The starting design is an 84-residue minibinder that rests its second and third helices, and the loop between them, against a HIT family protein from Bacillales. All structures and effects on binding described here are computed, and none has been tested by experiment.

Target sequence: MECLGCRIANGIESNVKVVYENEFITCVLDIAPFNEGHILILPKKHYLDLEEIDSETSYAIMDGSKRLSVVLRTLFEPDGISICQNGGKFNDLTHYHMHLIPRYEGDGFAWSEPLHPHGAENFLSETQAKFLDVLKGK

Starting binder sequence: RTLAELVREAFRENPPDPERGPEEPMKALRRLALENPVSYDTFGVLRRVGRMLVREPEAREAAVELLASVDPEAAEVLRELLAQ

Folding the sequences together gives this model.
Amino acid sequence: MECLGCRIANGIESNVKVVYENEFITCVLDIAPFNEGHILILPKKHYLDLEEIDSETSYAIMDGSKRLSVVLRTLFEPDGISICQNGGKFNDLTHYHMHLIPRYEGDGFAWSEPLHPHGAENFLSETQAKFLDVLKGK
Amino acid sequence: RTLAELVREAFRENPPDPERGPEEPMKALRRLALENPVSYDTFGVLRRVGRMLVREPEAREAAVELLASVDPEAAEVLRELLAQ
């Protein structure tokens, strides 16, 4: 098994701190956490992007995120919890994983403004029409 | 391939940006490392080094020393490339 994410999710990789696990997912501490309690939720099957994930695993990921959010609030009393996933080129583990990150005011984790003006806010109706056309043909 | 070779490739293919410094080559390095048998510990060190180099330019020597704790040769290559 060459994928690091698969090794982590299936108990093969050493020095992994598992905090929750079931038939479909393994939840571990991020080895380089943004804040204490930063969790990764990994499917046990090798998926790259969200749309590939089977229904049972999808439900397990969301249920796990809800369960662990409660645990994070109990343990760390964060100001909030950021939940995110990065796909394609921006997935730096090459295996689907959902982040749960306890957040605090001033911790430096924030939305950045786009570097380049794109003007999309001026043609939202046209963008909407593109979505509706594709979804209608589905 | 060794981690030191991956550091050289990452910086060659993804030169540091004057505004962002070595952010892009460090991201490339982590992706290249995943194509090789890297431990989660080593991967974690690479993430921490990248973060230090982007957020705190004065932390360059500390970041190199952190990398050296898992791979001294790769750390020397990194030091060389950051000095350019």
């Amino acid at each position: 098994m060459e994928c690091l994410g698969c090794r982590i999710a299936n108990g093969i990789e050493s020095n992994v701190k598992v905090v929750y696990e079931n038939e479909f997912i393994t939840c571990v501490l991020d080895i380089a956490p943004f804040n204490e309690g930063h969790i990764l939720i990994l499917p046990k099957k090798h998926y790259l992007d969200l749309e590939e994930i089977d229904s049972e695993t999808s439900y397990a990921i969301m249920d796990g995120s809800k369960r662990l959010s409660v645990v994070l609030r109990t343990l760390f009393e964060p100001d909030g919890i950021s939940i995110c996933q990065n796909g394609g080129k921006f997935n730096d583990l090459t295996h689907y994983h959902m982040h749960l990150i306890p957040r605090y005011e001033g911790d430096g984790f924030a939305w950045s403004e786009p570097l380049h003006p794109h003007g999309a806010e001026n043609f939202l109706s046209e963008t909407q029409a593109k979505f509706l056309d594709v979804l209608k043909g589905k | 391939r060794t981690l030191a070779e991956l550091v050289r490739e990452a910086f060659r293919e993804n030169p540091p940006d004057p505004e962002r410094g070595p952010e892009e080559p460090m991201k490339a390095l982590r992706r290249l490392a995943l194509e090789n048998p890297v431990s989660y510990d080593t991967f974690g060190v690479l993430r921490r080094v990248g973060r230090m180099l982007v957020r705190e330019p004065e932390a360059r020597e500390a970041a190199v020393e952190l990398l050296a704790s898992v791979d001294p040769e790769a750390a020397e290559v990194l030091r060389e490339l950051l000095a350019q």

From the binder's second helix, Arg30 forms a salt bridge with target Asp92, and Leu34 lies against target Leu4 and Leu93. In its third helix, Tyr40 and Phe43 also meet target Leu4, while Arg47 pairs with target Asp30. This design is the first baseline, and a candidate replaces the baseline only by ranking higher.

Changing leucine 34 to alanine and phenylalanine 43 to isoleucine leaves computed binding about the same. Ala34 keeps target Leu93 but loses Leu4, while Ile43 keeps target Leu4 but loses Asp92. Binder Tyr40 also parts from that leucine. These losses do not explain the even result, and the substitutions may offset each other.

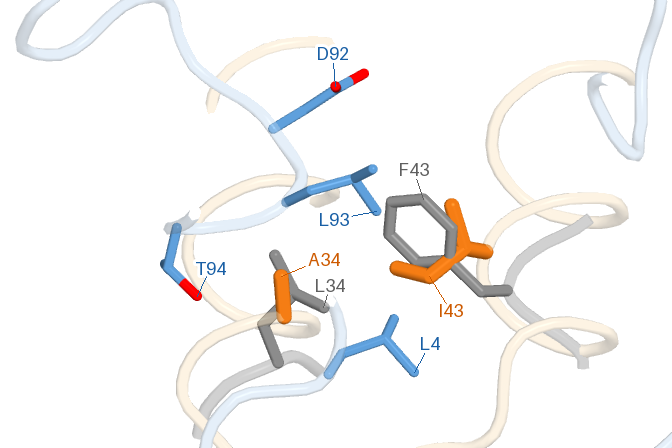
Leucine 34 to alanine and phenylalanine 43 to isoleucine, with old side chains gray, new ones orange, and target Leu4, Asp92 and Leu93 blue. Throughout, dashed lines are the polar contacts of just the one model drawn; the description keeps to bonds found in a majority of the models.

With tyrosine 40 to serine, predicted affinity falls. The tyrosine lies among target Leu4, Ile8, Glu13 and Ile31 and hydrogen-bonds to the backbone of target Leu29 and Ile31. The serine candidate cannot be placed reliably, probably because so short a side chain supplies neither the ring's surface nor its reach.

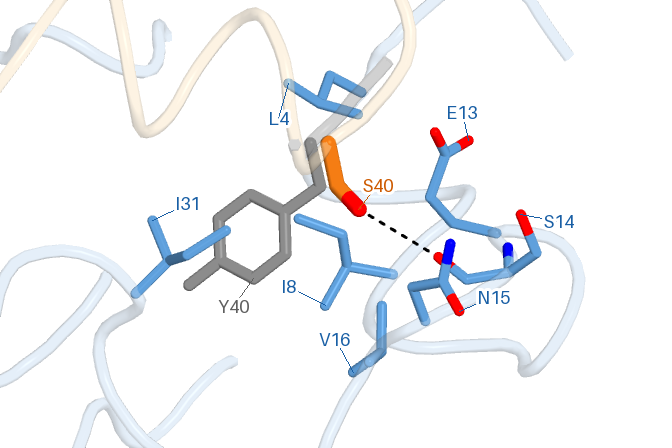
Tyrosine 40 to serine, beside target Leu4, Ile8, Glu13 and Ile31.

Pairing arginine 31 to glutamine with arginine 51 to phenylalanine makes the modelled interaction weaker. The arginines hydrogen-bond to the target backbone at Lys89 and Ala32, respectively. Losing either bond could matter, but the new arrangement is too uncertain to tell.

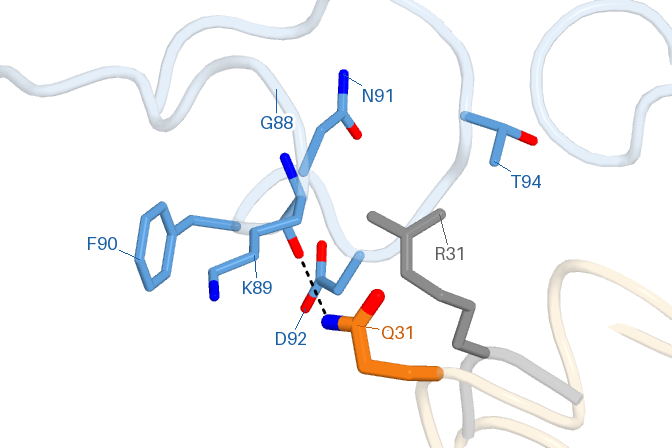
Arginine 31 to glutamine, near target Gly88, Lys89 and Asn91.

Proline 37 to glycine is predicted to be advantageous. The proline, in the binder's connecting loop, has no lasting contact with the target, and glycine only grazes target Met1 and Arg7. The benefit may come from backbone freedom that lets the loop settle. Gly37 enters the baseline.

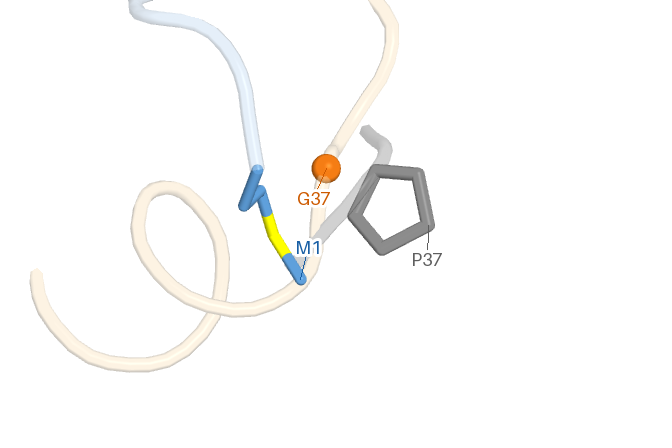
Proline 37 to glycine, with target Met1.

Taking glycine 37 to tryptophan sends computed binding sharply down. Light contact with target Met1 and Arg7 gives way to a complex with no dependable geometry. Since glycine outranks both proline and tryptophan, this loop position seems to favor smallness or flexibility.

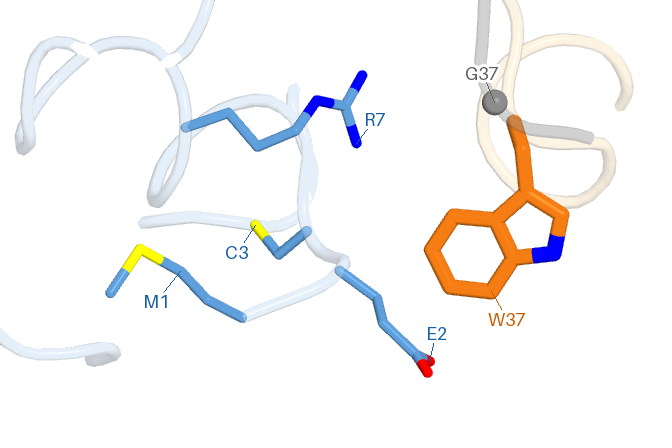
Glycine 37 to tryptophan, near target Met1, Glu2, Cys3 and Arg7.

Glutamate 35 to histidine with aspartate 41 to arginine is predicted to be tolerated, without gain. His35 loses a faint contact with target Met1. Arg41 skims target Asn15 and Ile31, where aspartate hydrogen-bonds to the former, and binder Arg51 stops packing against target Ala32. The aspartate's bond appears dispensable, though neither substitution is kept.

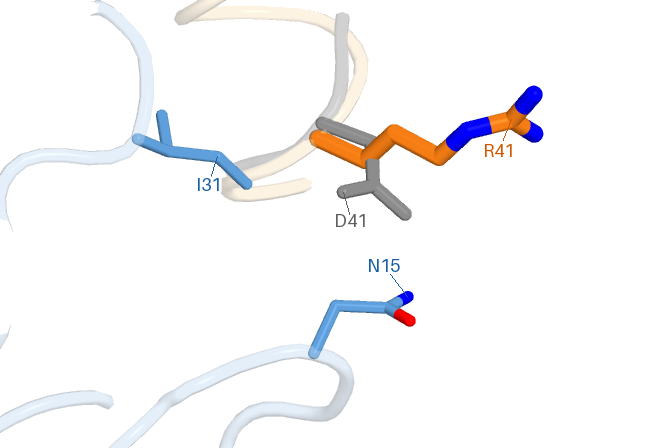
Aspartate 41 to arginine, beside target Asn15 and Ile31.

On its own, phenylalanine 43 to isoleucine ranks far lower than the baseline. The ring covers target Leu4 and Leu93, and without it no convincing placement emerges. A shorter, branched side chain may span those leucines poorly. The same substitution carries no net cost alongside Ala34, which hints at compensation, although that earlier candidate also has Pro37.

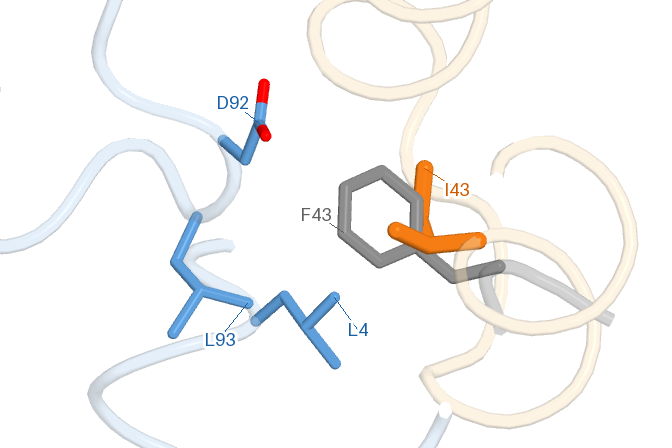
Phenylalanine 43 to isoleucine, with target Leu4, Asp92 and Leu93.

When lysine 27 to arginine accompanies aspartate 41 to valine, predicted affinity rises. Arg27 reaches target Lys89, whereas the original lysine has no steady partner. Val41 rests against target Asn15 without the hydrogen bond, and binder Arg47 and Arg51 lose packing against target Ala32. Either the added contact or a less polar position 41 could be responsible, and both substitutions are carried forward.

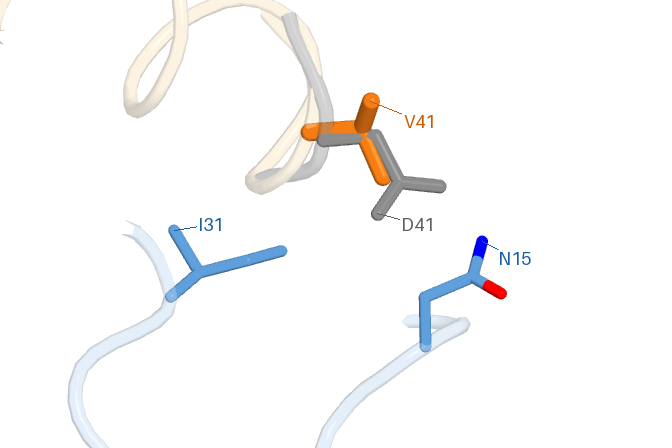
Aspartate 41 to valine, beside target Asn15 and Ile31.

Combining leucine 34 to alanine with arginine 47 to lysine makes the modelled interaction much stronger. Ala34 gives up packing against target Leu4 and Thr94, retains target Leu93, and forms a backbone-to-backbone hydrogen bond with target Leu4. A small side chain plausibly lets the two chains approach. Lys47 preserves the salt bridge to target Asp30 and adds contact with target Ala32. Elsewhere, binder Glu24 pairs with target Lys89, while binder Arg31 leans on that lysine and bonds to the backbone of target Gly88. The two substitutions share the credit and join the baseline.

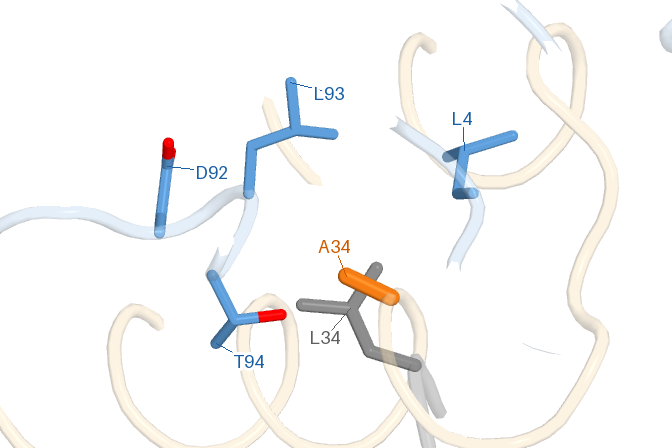
Leucine 34 to alanine, among target Leu4, Leu93 and Thr94.

Alanine 34 to phenylalanine with arginine 51 to glycine is predicted to be severely damaging. The baseline residues bond to the backbone of target Leu4 and Ala32, respectively, and the candidate has no well-defined binding mode. The ring may crowd the first site, while glycine removes the side chain serving the second.

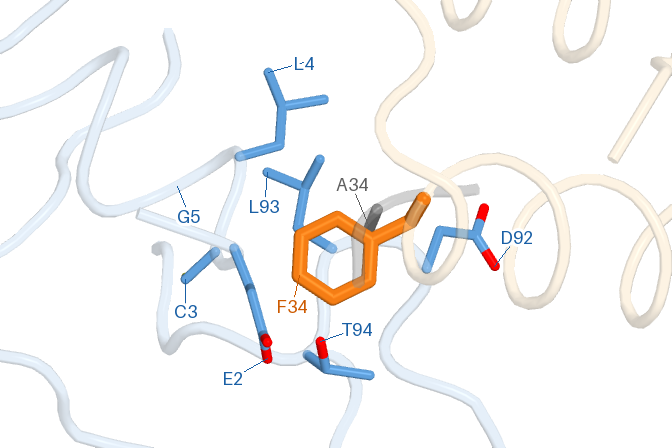
Alanine 34 to phenylalanine, near target Cys3, Leu4 and Leu93.

After tyrosine 40 to alanine, computed binding goes steeply down. Alanine retains the backbone hydrogen bond and packing with target Glu13, but loses target Leu4, Ile8, Val16, Leu29 and Ile31. Binder Val41 also leaves target Ile31, and binder Arg31 trades backbone bonds at target Gly88 and Asn91 for one at Lys89. As with serine, the missing ring and its hydroxyl are the likely cause.

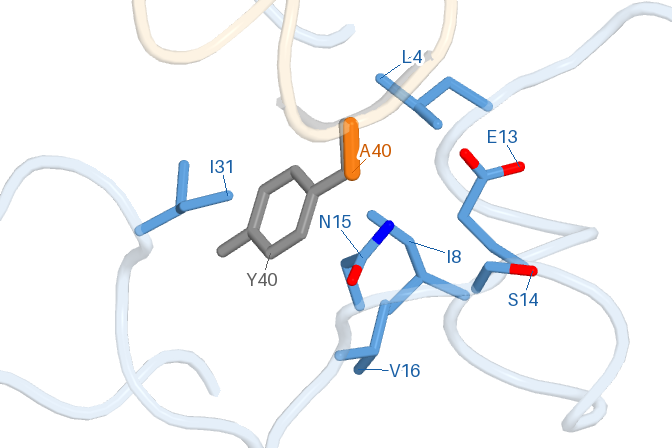
Tyrosine 40 to alanine, with target Leu4, Ile8, Glu13, Val16 and Ile31.

A candidate carrying alanine 34 to lysine and arginine 55 to serine ranks far lower. Its position on the target is unresolved. In the baseline, Arg55 merely brushes target Gly108, so suspicion falls on burying a long, charged side chain beside target Leu4 and Leu93, though the pairing leaves this unproven.

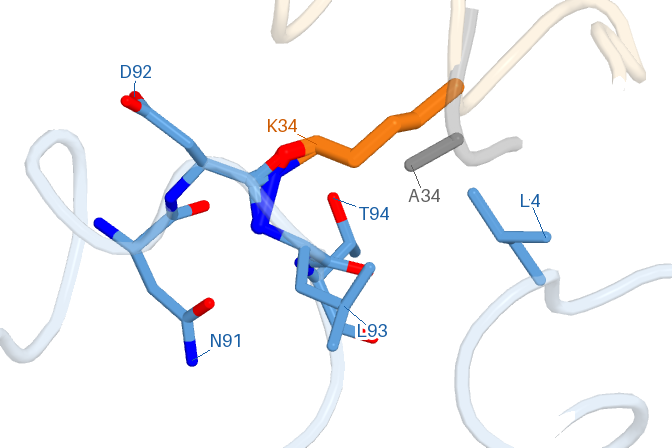
Alanine 34 to lysine, beside target Leu4, Asp92 and Leu93.

Valine 41 to threonine leaves predicted affinity essentially unchanged. The similarly shaped threonine exchanges packing against target Asn15 and Ile31 for a hydrogen bond to that asparagine. The trade appears even, and valine stays.

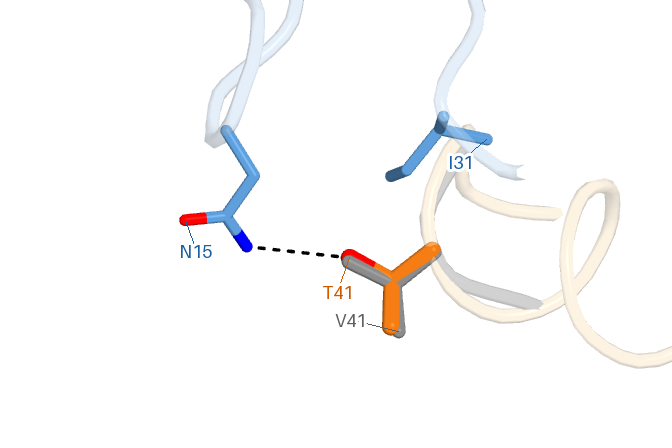
Valine 41 to threonine, with target Asn15 and Ile31.

With arginine 31 to lysine and alanine 34 to isoleucine, the modelled interaction gets much weaker. Lys31 bonds to the target backbone at Lys89 and Asn91 but loses target Gly88, Asp92 and Thr94. Ile34 touches target Leu4 and Leu93 without alanine's backbone bond. Binder Arg27 gains target Lys89, while binder Glu35 loses target Thr94. Both bulk at position 34 and the loss of arginine's broad guanidinium group may contribute.

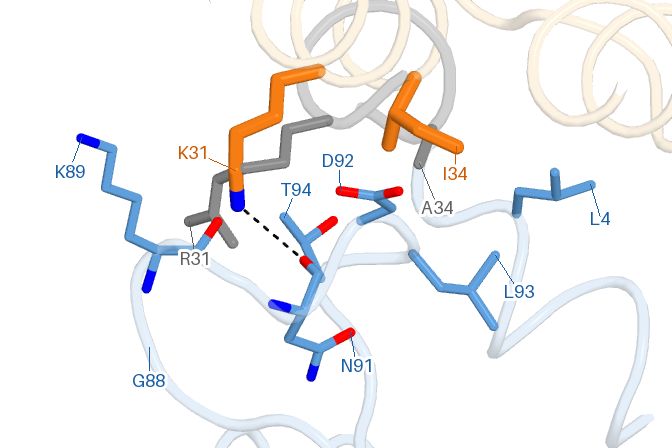
Arginine 31 to lysine and alanine 34 to isoleucine, near target Leu4, Gly88, Lys89, Asn91 and Leu93.

Glutamate 35 to lysine plus asparagine 36 to arginine ranks level with the baseline, which stands. Position 35 meets target Thr94 with either charge, and position 36 remains at the fringe of target Glu2. Charge seems to matter little here.

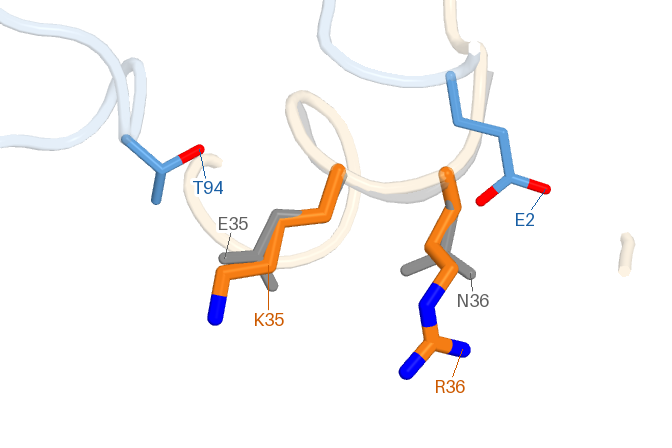
Glutamate 35 to lysine and asparagine 36 to arginine, with target Glu2 and Thr94.

When alanine 34 to leucine is joined by tyrosine 40 to alanine, predicted affinity falls sharply. Leu34 contacts target Leu4, Leu93 and Thr94 but forfeits the backbone bond, and Ala40 holds only target Glu13. Binder Arg31 and Glu35 lose packing against target Asp92 and Thr94, respectively. Removing the tyrosine is very costly by itself, so leucine's share is unclear.

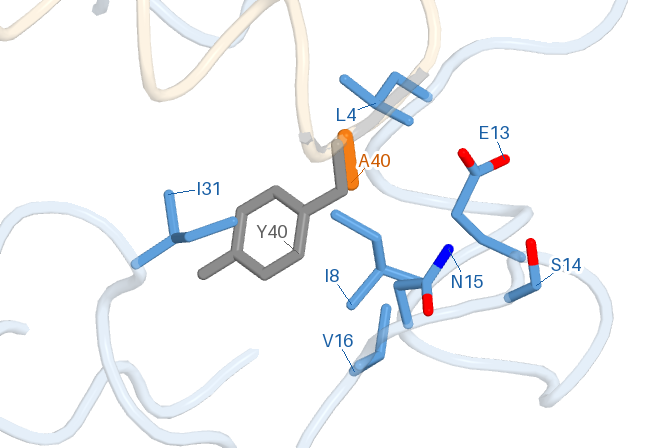
Tyrosine 40 to alanine, among target Leu4, Ile8, Glu13 and Ile31.

Glutamate 35 to arginine with phenylalanine 43 to proline drives computed binding far down. No trustworthy complex results. Position 35, beside target Thr94, accepts histidine and lysine in other candidates, making proline the likelier cause. It removes the ring that meets target Leu4, Asp92 and Leu93, and may distort the third helix.

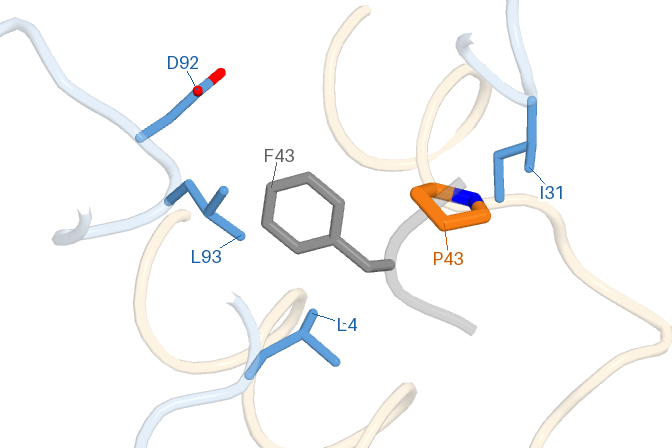
Phenylalanine 43 to proline, near target Leu4, Ile31, Asp92 and Leu93.

The best design overall ranks far higher than the start and carries five substitutions: lysine 27 to arginine, leucine 34 to alanine, proline 37 to glycine, aspartate 41 to valine and arginine 47 to lysine.

Final binder sequence: RTLAELVREAFRENPPDPERGPEEPMRALRRLAAENGVSYVTFGVLKRVGRMLVREPEAREAAVELLASVDPEAAEVLRELLAQ

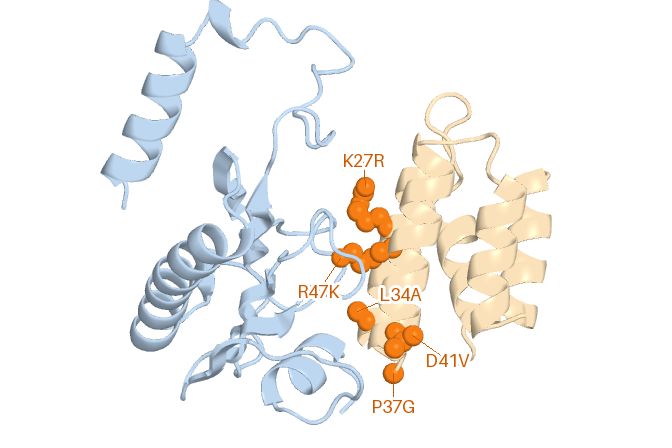
The whole final complex, with the target pale blue, the binder pale orange and side chains that differ from the start as orange spheres.

Against this target, the predictions favor two aromatic anchors on the binder. Tyr40 lies against target Leu4, Ile8, Val16 and Ile31 while bonding to the target backbone, and Phe43 spans target Leu4 and Leu93. Nearby, the preference is for small binder residues: glycine at 37 and, on evidence from paired substitutions, alanine at 34.

Around this center, the favored design uses long, basic side chains. Arg30 and Lys47 pair with target Asp92 and Asp30, Arg31 and Arg51 bond to the backbone of target loops, and Arg27 rests on target Phe90. Binder positions 35, 36 and 41 allow some variety. The predictions argue against shrinking either aromatic anchor, adding bulk at 34 or 37, placing proline at 37 or 43 and, less certainly, replacing the arginines at 31 and 51.